# Single edits to a minibinder against a DUF1007 family protein

The target is a DUF1007 family protein from Hyphomicrobiales.

Target sequence: MDWTTLVRRILLVATIVVPIQASAHPHHYVDQQVQLSIGLTAVELAVVIVPSRQDGAAIFSTIDGNGDGDVSEEEARTFGTNVVSATRLTIDGRTFTFALANVGIPDAKTVASGTAAIAVNASAELRLADREAHSVDFAITYEEFSHDWFVQPFFFPNLLGKISQLEIDRSDITGQVVVRFSNR

Starting binder sequence: HLSSAELYRAFLQFIRAYIKENGIDDDDDPDEPVPILKIPVDDDDEDEEIIILTKKTYQKLRKLFLKLIR

The two are predicted to dock like this:
């Protein structure tokens, strides 16, 4: 092993170790993703929230309003309504409203594992005009757990086969996305 | 502590590595929504690999990824 190869290996190890040590004092961490499925006749919303092991109990407690260790159907629906009410959907200049479909909240122990998802599902009915171009503007401002979001667009096959010139514009405000596409 | 954007980039690399090692059986449900994933080939490179998965496969891989890093 020559000297240059040895130096590369030492630098690589140091690079990996340094980021781990910089996280010695973690604060609240939660993975928050919006999965936005765009189709000809609907947009489907899936809000997927995965608390860390450190934050799971606190996040579950926020949803469990009466503190009995269980999330009732009413508490789940209230949470889902609050999340959906913090969304905005504008398509081709028109505002649409998501209707809550269901909410999935695992039990307290499962949420505290740090790998289980809290899910809010909703949909908005629409009919895309037969026109050259479309713009889908989405925003979420639900920040009770974290201001840090990721919005992932999906496309239903009935739309995907008809689109071209797809652009996904993201801003510094992570809960915001603009999806632009042209009809073929 | 990683931001959602940093976690997403790590997730895309996980997807690429998973597909390279295991392949993908993606002829499941033709009605499933799909993402269009642009995965950087190199951290300083303008080149991107485009990967298309079903939503079901995307969600499965995300669950595996989060288990791995937590």

Every structure and outcome here is computed, and none rests on a binding measurement.

## Round 1: S4R

Binder S4, in the first helix, rests against target D148 and hydrogen-bonds to it. With S4R, the binder likely ranks below the starting design in predicted binding.

The arginine forms a salt bridge with D148, hydrogen-bonds to the target backbone at W149 and T174, and lies against target F150, I173 and T174. Meanwhile, binder Y8 stops packing against target Q152. Accommodating so long a side chain may cost more than its new contacts return. The starting design remains the current lead.

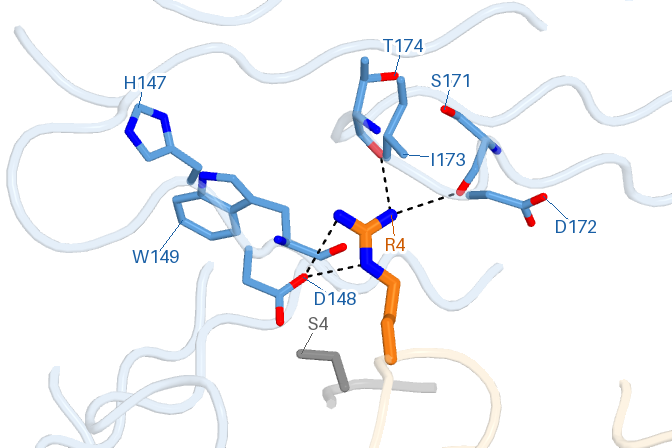
S4R with the old side chain in gray, the new one in orange and target residues in blue, including D148, W149, I173 and T174. Throughout, dashed lines are the polar contacts of just the one model drawn; the text counts only contacts that most of the models share.

## Round 2: E32I

Binder E32 lies in a loop and only grazes target F155 and P157. The thing to know about E32I is that it is predicted to weaken the interaction greatly.

The isoleucine keeps only a faint contact with P157. Binder Y8 loses its hydrogen bond and packing with target Q152 and meets target R170, while binder R62 comes away from target Q33. New contacts near the binder's N-terminus apparently do not compensate. The local contacts do not explain so large a loss, and E32 is retained.

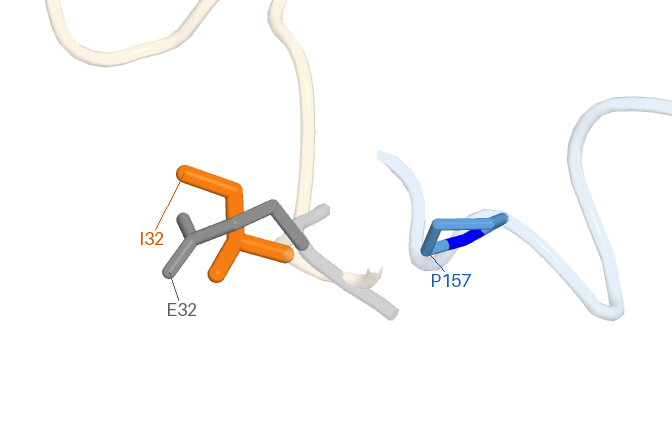
E32I beside target P157.

## Round 3: K55Y

Binder K55, in the second helix, hydrogen-bonds to target S37 and lies against target F154. Consider K55Y, which tends to worsen modelled binding.

Tyrosine preserves the F154 contact but gives up the bond to S37. Binder Y58 and K67 also lose packing, although binder K38 gains a bond to the backbone of target L166. Lysine probably suits this site because it offers both a flexible hydrocarbon stem for the aromatic ring and an amine for the hydroxyl. The edit is dropped.

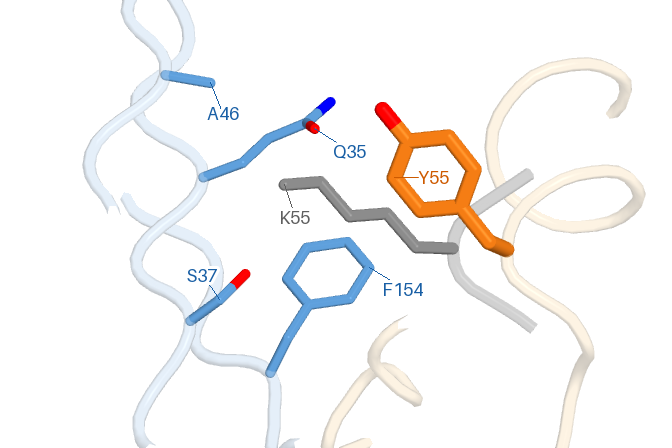
K55Y with target Q35, S37, A46 and F154.

## Round 4: R62L

Further along the second helix, binder R62 makes a salt bridge with target D31 and leans on target Q33. R62L is evaluated for its effect on binding, and the prediction is strongly unfavorable.

Leucine still touches Q33, but the salt bridge is gone and the binder shifts on the target. Binder R70 pairs with D31 instead, losing its contact with target S52 and its bond to the backbone of target G114. A short, wholly nonpolar side chain may fit this polar patch too poorly to hold the helix in place. R62 stays.

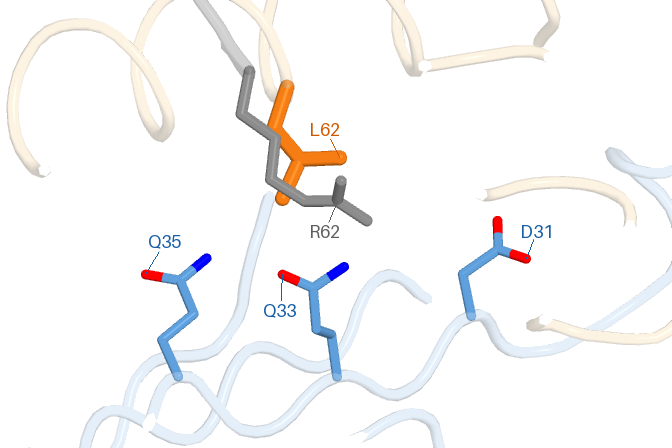
R62L with target D31, Q33 and Q35.

## Round 5: A5R

Binder A5, in the first helix, has no stable contact with the target. The predicted affinity of the A5R variant, set against the current lead, comes out ahead.

The arginine lies against target F150 and hydrogen-bonds to the backbone of target S171. Next door, binder S4 gains a bond to the backbone of target W149. The likely benefit is that an idle position now reaches the target, with no existing contact given up. A5R is carried forward in the current lead.

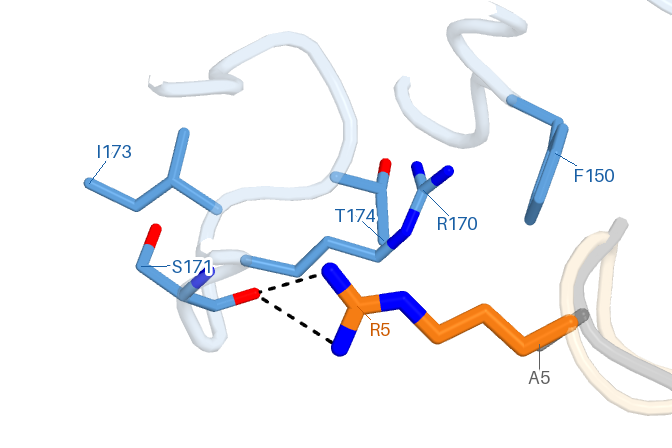
A5R with target F150, R170, S171, I173 and T174.

## Round 6: R70K

At the binder's C-terminus, R70 hydrogen-bonds to the target backbone at V50, P51 and G114 and touches target S52. For R70K, the computed binding outlook is strongly negative.

The lysine finds no lasting contact, the binder moves, and binder K55 loses its bond to target S37. Both side chains are positive, so charge alone seems insufficient. Arginine's flat guanidinium group can donate hydrogen bonds to several backbone carbonyls in a geometry that lysine probably cannot match. The current lead keeps R70.

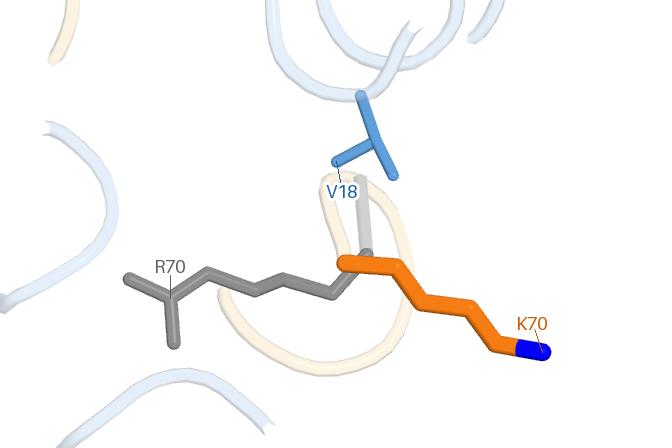
R70K with target V18, the old binder superimposed on the new pose.

## Round 7: V34T

Binder V34, in the first strand, shares a backbone-to-backbone hydrogen bond with target F155 and sits against target L160. With V34T, the binder likely ranks far below the current lead in predicted binding.

Threonine keeps both contacts, yet the binder repositions. Binder I36 and K38 gain contacts while the first helix loosens: S4 loses its bond to target W149, and R5 and Y8 stop packing against target F150 and Q152, respectively. The penalty may stem from this rearrangement, since the contacts at position 34 do not account for it. The edit is not kept.

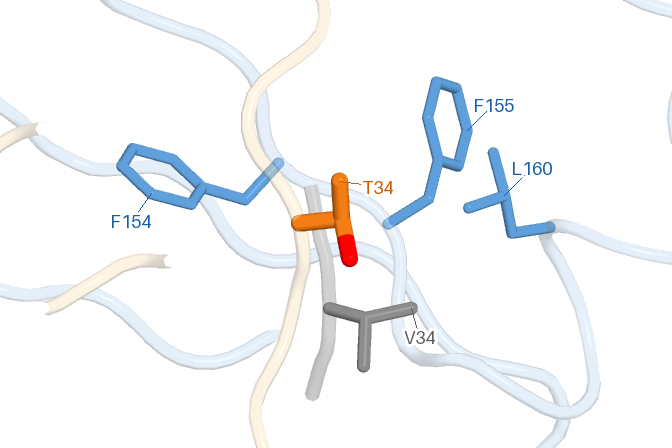
V34T with target F154, F155 and L160.

## Round 8: Q59K

Binder Q59, in the second helix, hydrogen-bonds to target Q35. The main point about Q59K is that it sharply weakens the modelled interaction.

Lysine merely brushes Q35, and binder R5 and Y8 lose their packing against target F150 and Q152. A glutamine amide can both donate and accept hydrogen bonds, whereas the lysine side chain only donates, which may make it a poorer partner for the target's amide. Q59 is retained.

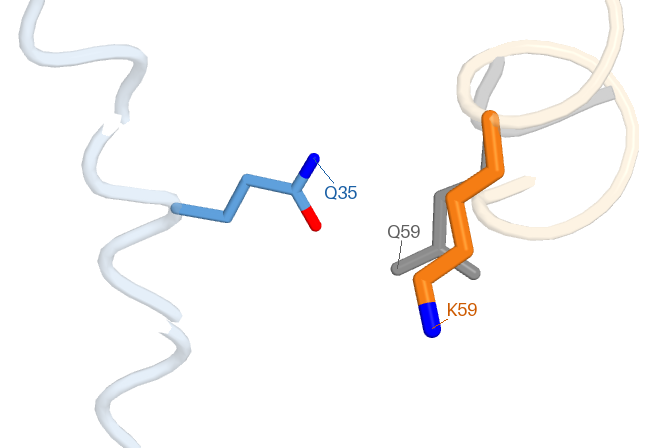
Q59K beside target Q35.

## Round 9: P35V

Binder P35, in the first strand, rests on target F154. Consider P35V, which tends to improve predicted binding.

Valine keeps the F154 contact and also reaches target Q152. Elsewhere, binder F14 gains contact with target W3, and binder I36 leaves target L166. Valine's branched side chain favors strand geometry and, unlike proline, leaves a backbone NH available, so a better-formed strand with broader packing is a plausible cause. P35V joins A5R in the current lead.

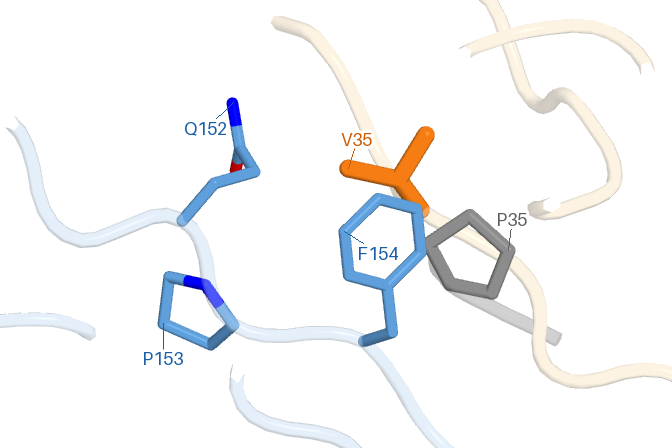
P35V with target Q152, P153 and F154.

## Round 10: Y58L

Binder Y58, in the second helix, hydrogen-bonds to target Q33 and Q152 and nestles against both of them and target F154. When Y58L is evaluated for its effect on binding, the computed call is unfavorable.

Leucine retains only the F154 contact, and binder S4, E6 and Q13 lose packing in the first helix. Tyrosine appears to match this mixed surface, with a ring for the phenylalanine and a hydroxyl for the glutamines, whereas leucine supplies only nonpolar bulk. Y58 stays.

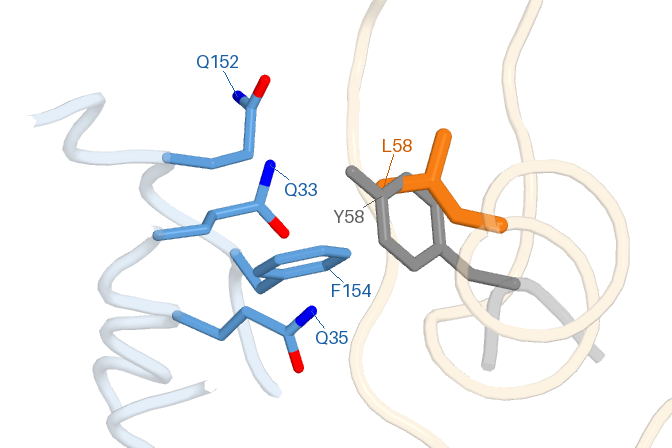
Y58L with target Q33, Q35, Q152 and F154.

## Round 11: R62Y

In the current lead, binder R62 still pairs with target D31 and touches target Q33. The predicted affinity of the R62Y variant comes out about even with that lead.

Tyrosine keeps the Q33 contact, binder R70 takes over the salt bridge to D31, and binder Y58 gains contact with target Q35. A salt bridge from position 62 therefore seems dispensable. R70 also paired with D31 in R62L, but there the binder shifted. The larger, partly polar tyrosine may fill the site better, although the two edits were made on different leads. R62Y is not carried forward.

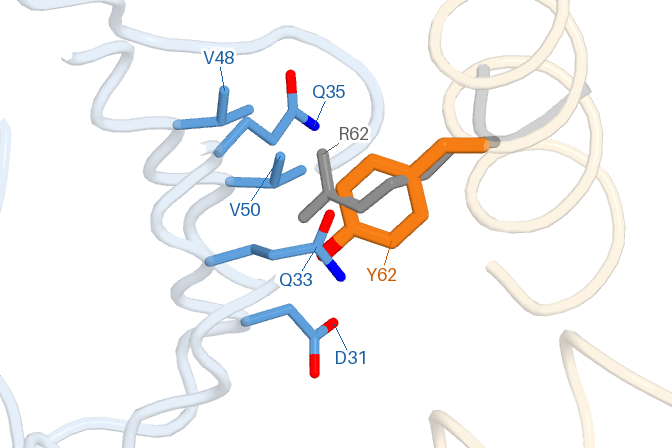
R62Y with target D31, Q33, Q35, V48 and V50.

## Round 12: H1S

At the binder's N-terminus, H1 makes only glancing contact with target Y29. The predicted binding outlook for H1S is likely neutral.

Serine has no persistent contact, and binder S4, E6 and Q13 lose packing against target D148, V18 and I10, respectively. These contacts, like the histidine itself, appear to contribute little. The same ones vanished with Y58L, which suggests that the penalty there arose at position 58. The current lead is unchanged.

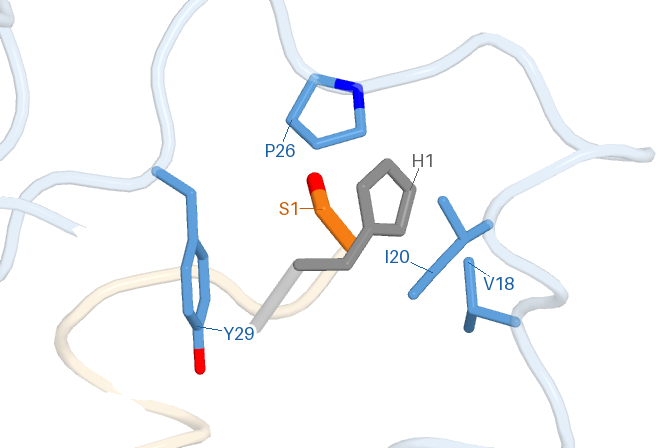
H1S with target V18, I20, P26 and Y29.

## Round 13: S4A

Binder S4 now sits against target D148 and W149. With S4A, the binder likely ranks alongside the current lead in modelled binding.

Alanine keeps both contacts and hydrogen-bonds to D148 through its own backbone. Taken with S4R, this suggests that small size matters more here than the serine hydroxyl. The edit is not adopted.

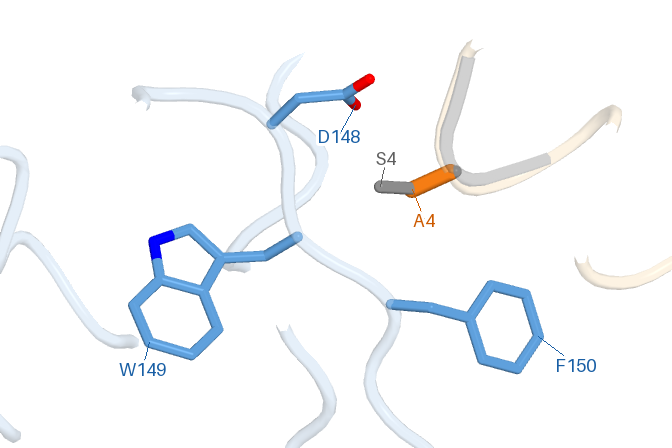
S4A with target D148, W149 and F150, the old binder superimposed on the new pose.

## Round 14: V34T

V34T is now made on the lead containing P35V, in which binder V34 still bonds backbone to backbone with target F155. The thing to know about the edit here is that it is expected to leave the interaction about as it is.

Threonine preserves the backbone bond, and the repositioning seen in round 7 does not recur. The neighboring valine may steady the strand enough to tolerate a polar side chain, so an edit's effect can depend on the sequence around it. The current lead keeps V34.

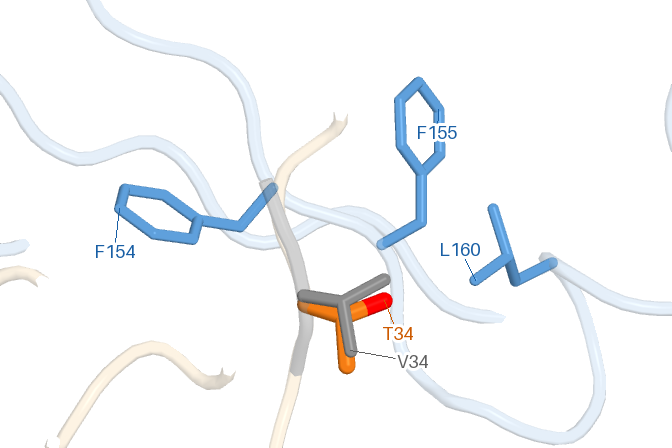
V34T beside target F154, F155 and L160.

## Round 15: K67R

Binder K67, late in the second helix, scarcely reaches target T115. Consider K67R, which tends to leave predicted binding alone.

Arginine settles more fully against T115, while binder E6 loses contact with target V18. The charge is conserved, and this exchange of contacts is probably too minor to matter. The edit is not kept.

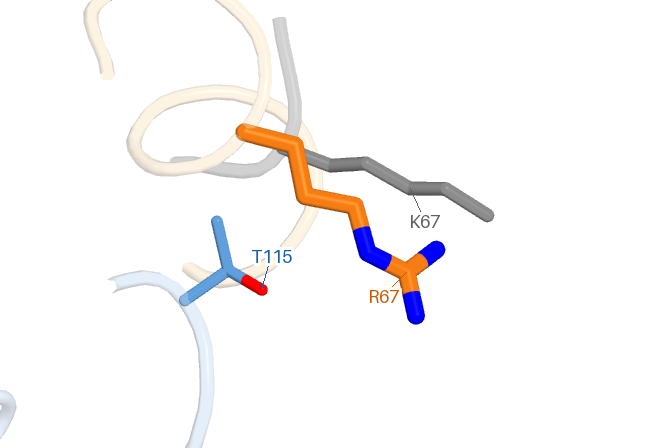
K67R beside target T115.

## The resulting design and what the target wants

The best design overall is A5R/P35V, which ranks far above the starting design in predicted binding and has a confidently modelled interface.

Final binder sequence: HLSSRELYRAFLQFIRAYIKENGIDDDDDPDEPVVILKIPVDDDDEDEEIIILTKKTYQKLRKLFLKLIR

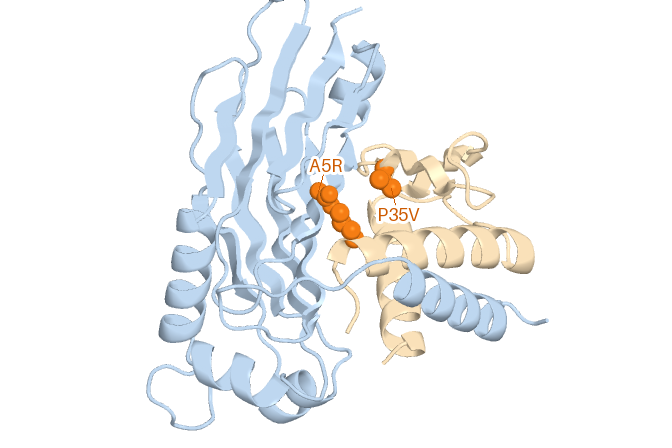
The whole final complex, with the target in pale blue, the binder in pale orange and the A5R/P35V side chains as orange spheres.

The predictions favor a binder that meets the target's mixed aromatic and polar strands with side chains able both to pack and to hydrogen-bond. In the binder's second helix, that means K55 for target S37 and F154, Y58 for target Q33, Q152 and F154, and the Q59 amide for target Q35. Binder position 62 accepts arginine or tyrosine, both large with polar ends. Arginine is favored near each end of the binder, with R5 reaching target F150 and S171, and R70 holding the target backbone at V50, P51 and G114.

In the binder's first strand, the predictions favor valine over proline at position 35, beside the backbone pairing of position 34 with target F155. Valine is the safer choice at 34, since threonine is tolerated only in the lead containing P35V. Binder position 4 suits a small residue, and positions 1 and 67 tolerate the edits tried.

The predictions argue against arginine at binder position 4, tyrosine at 55, lysine at 59 or 70, and the purely aliphatic replacements tried at 32, 58 and 62. Several unfavorable edits also disturb the packing of binder Y8 against target Q152, so that contact is probably worth preserving.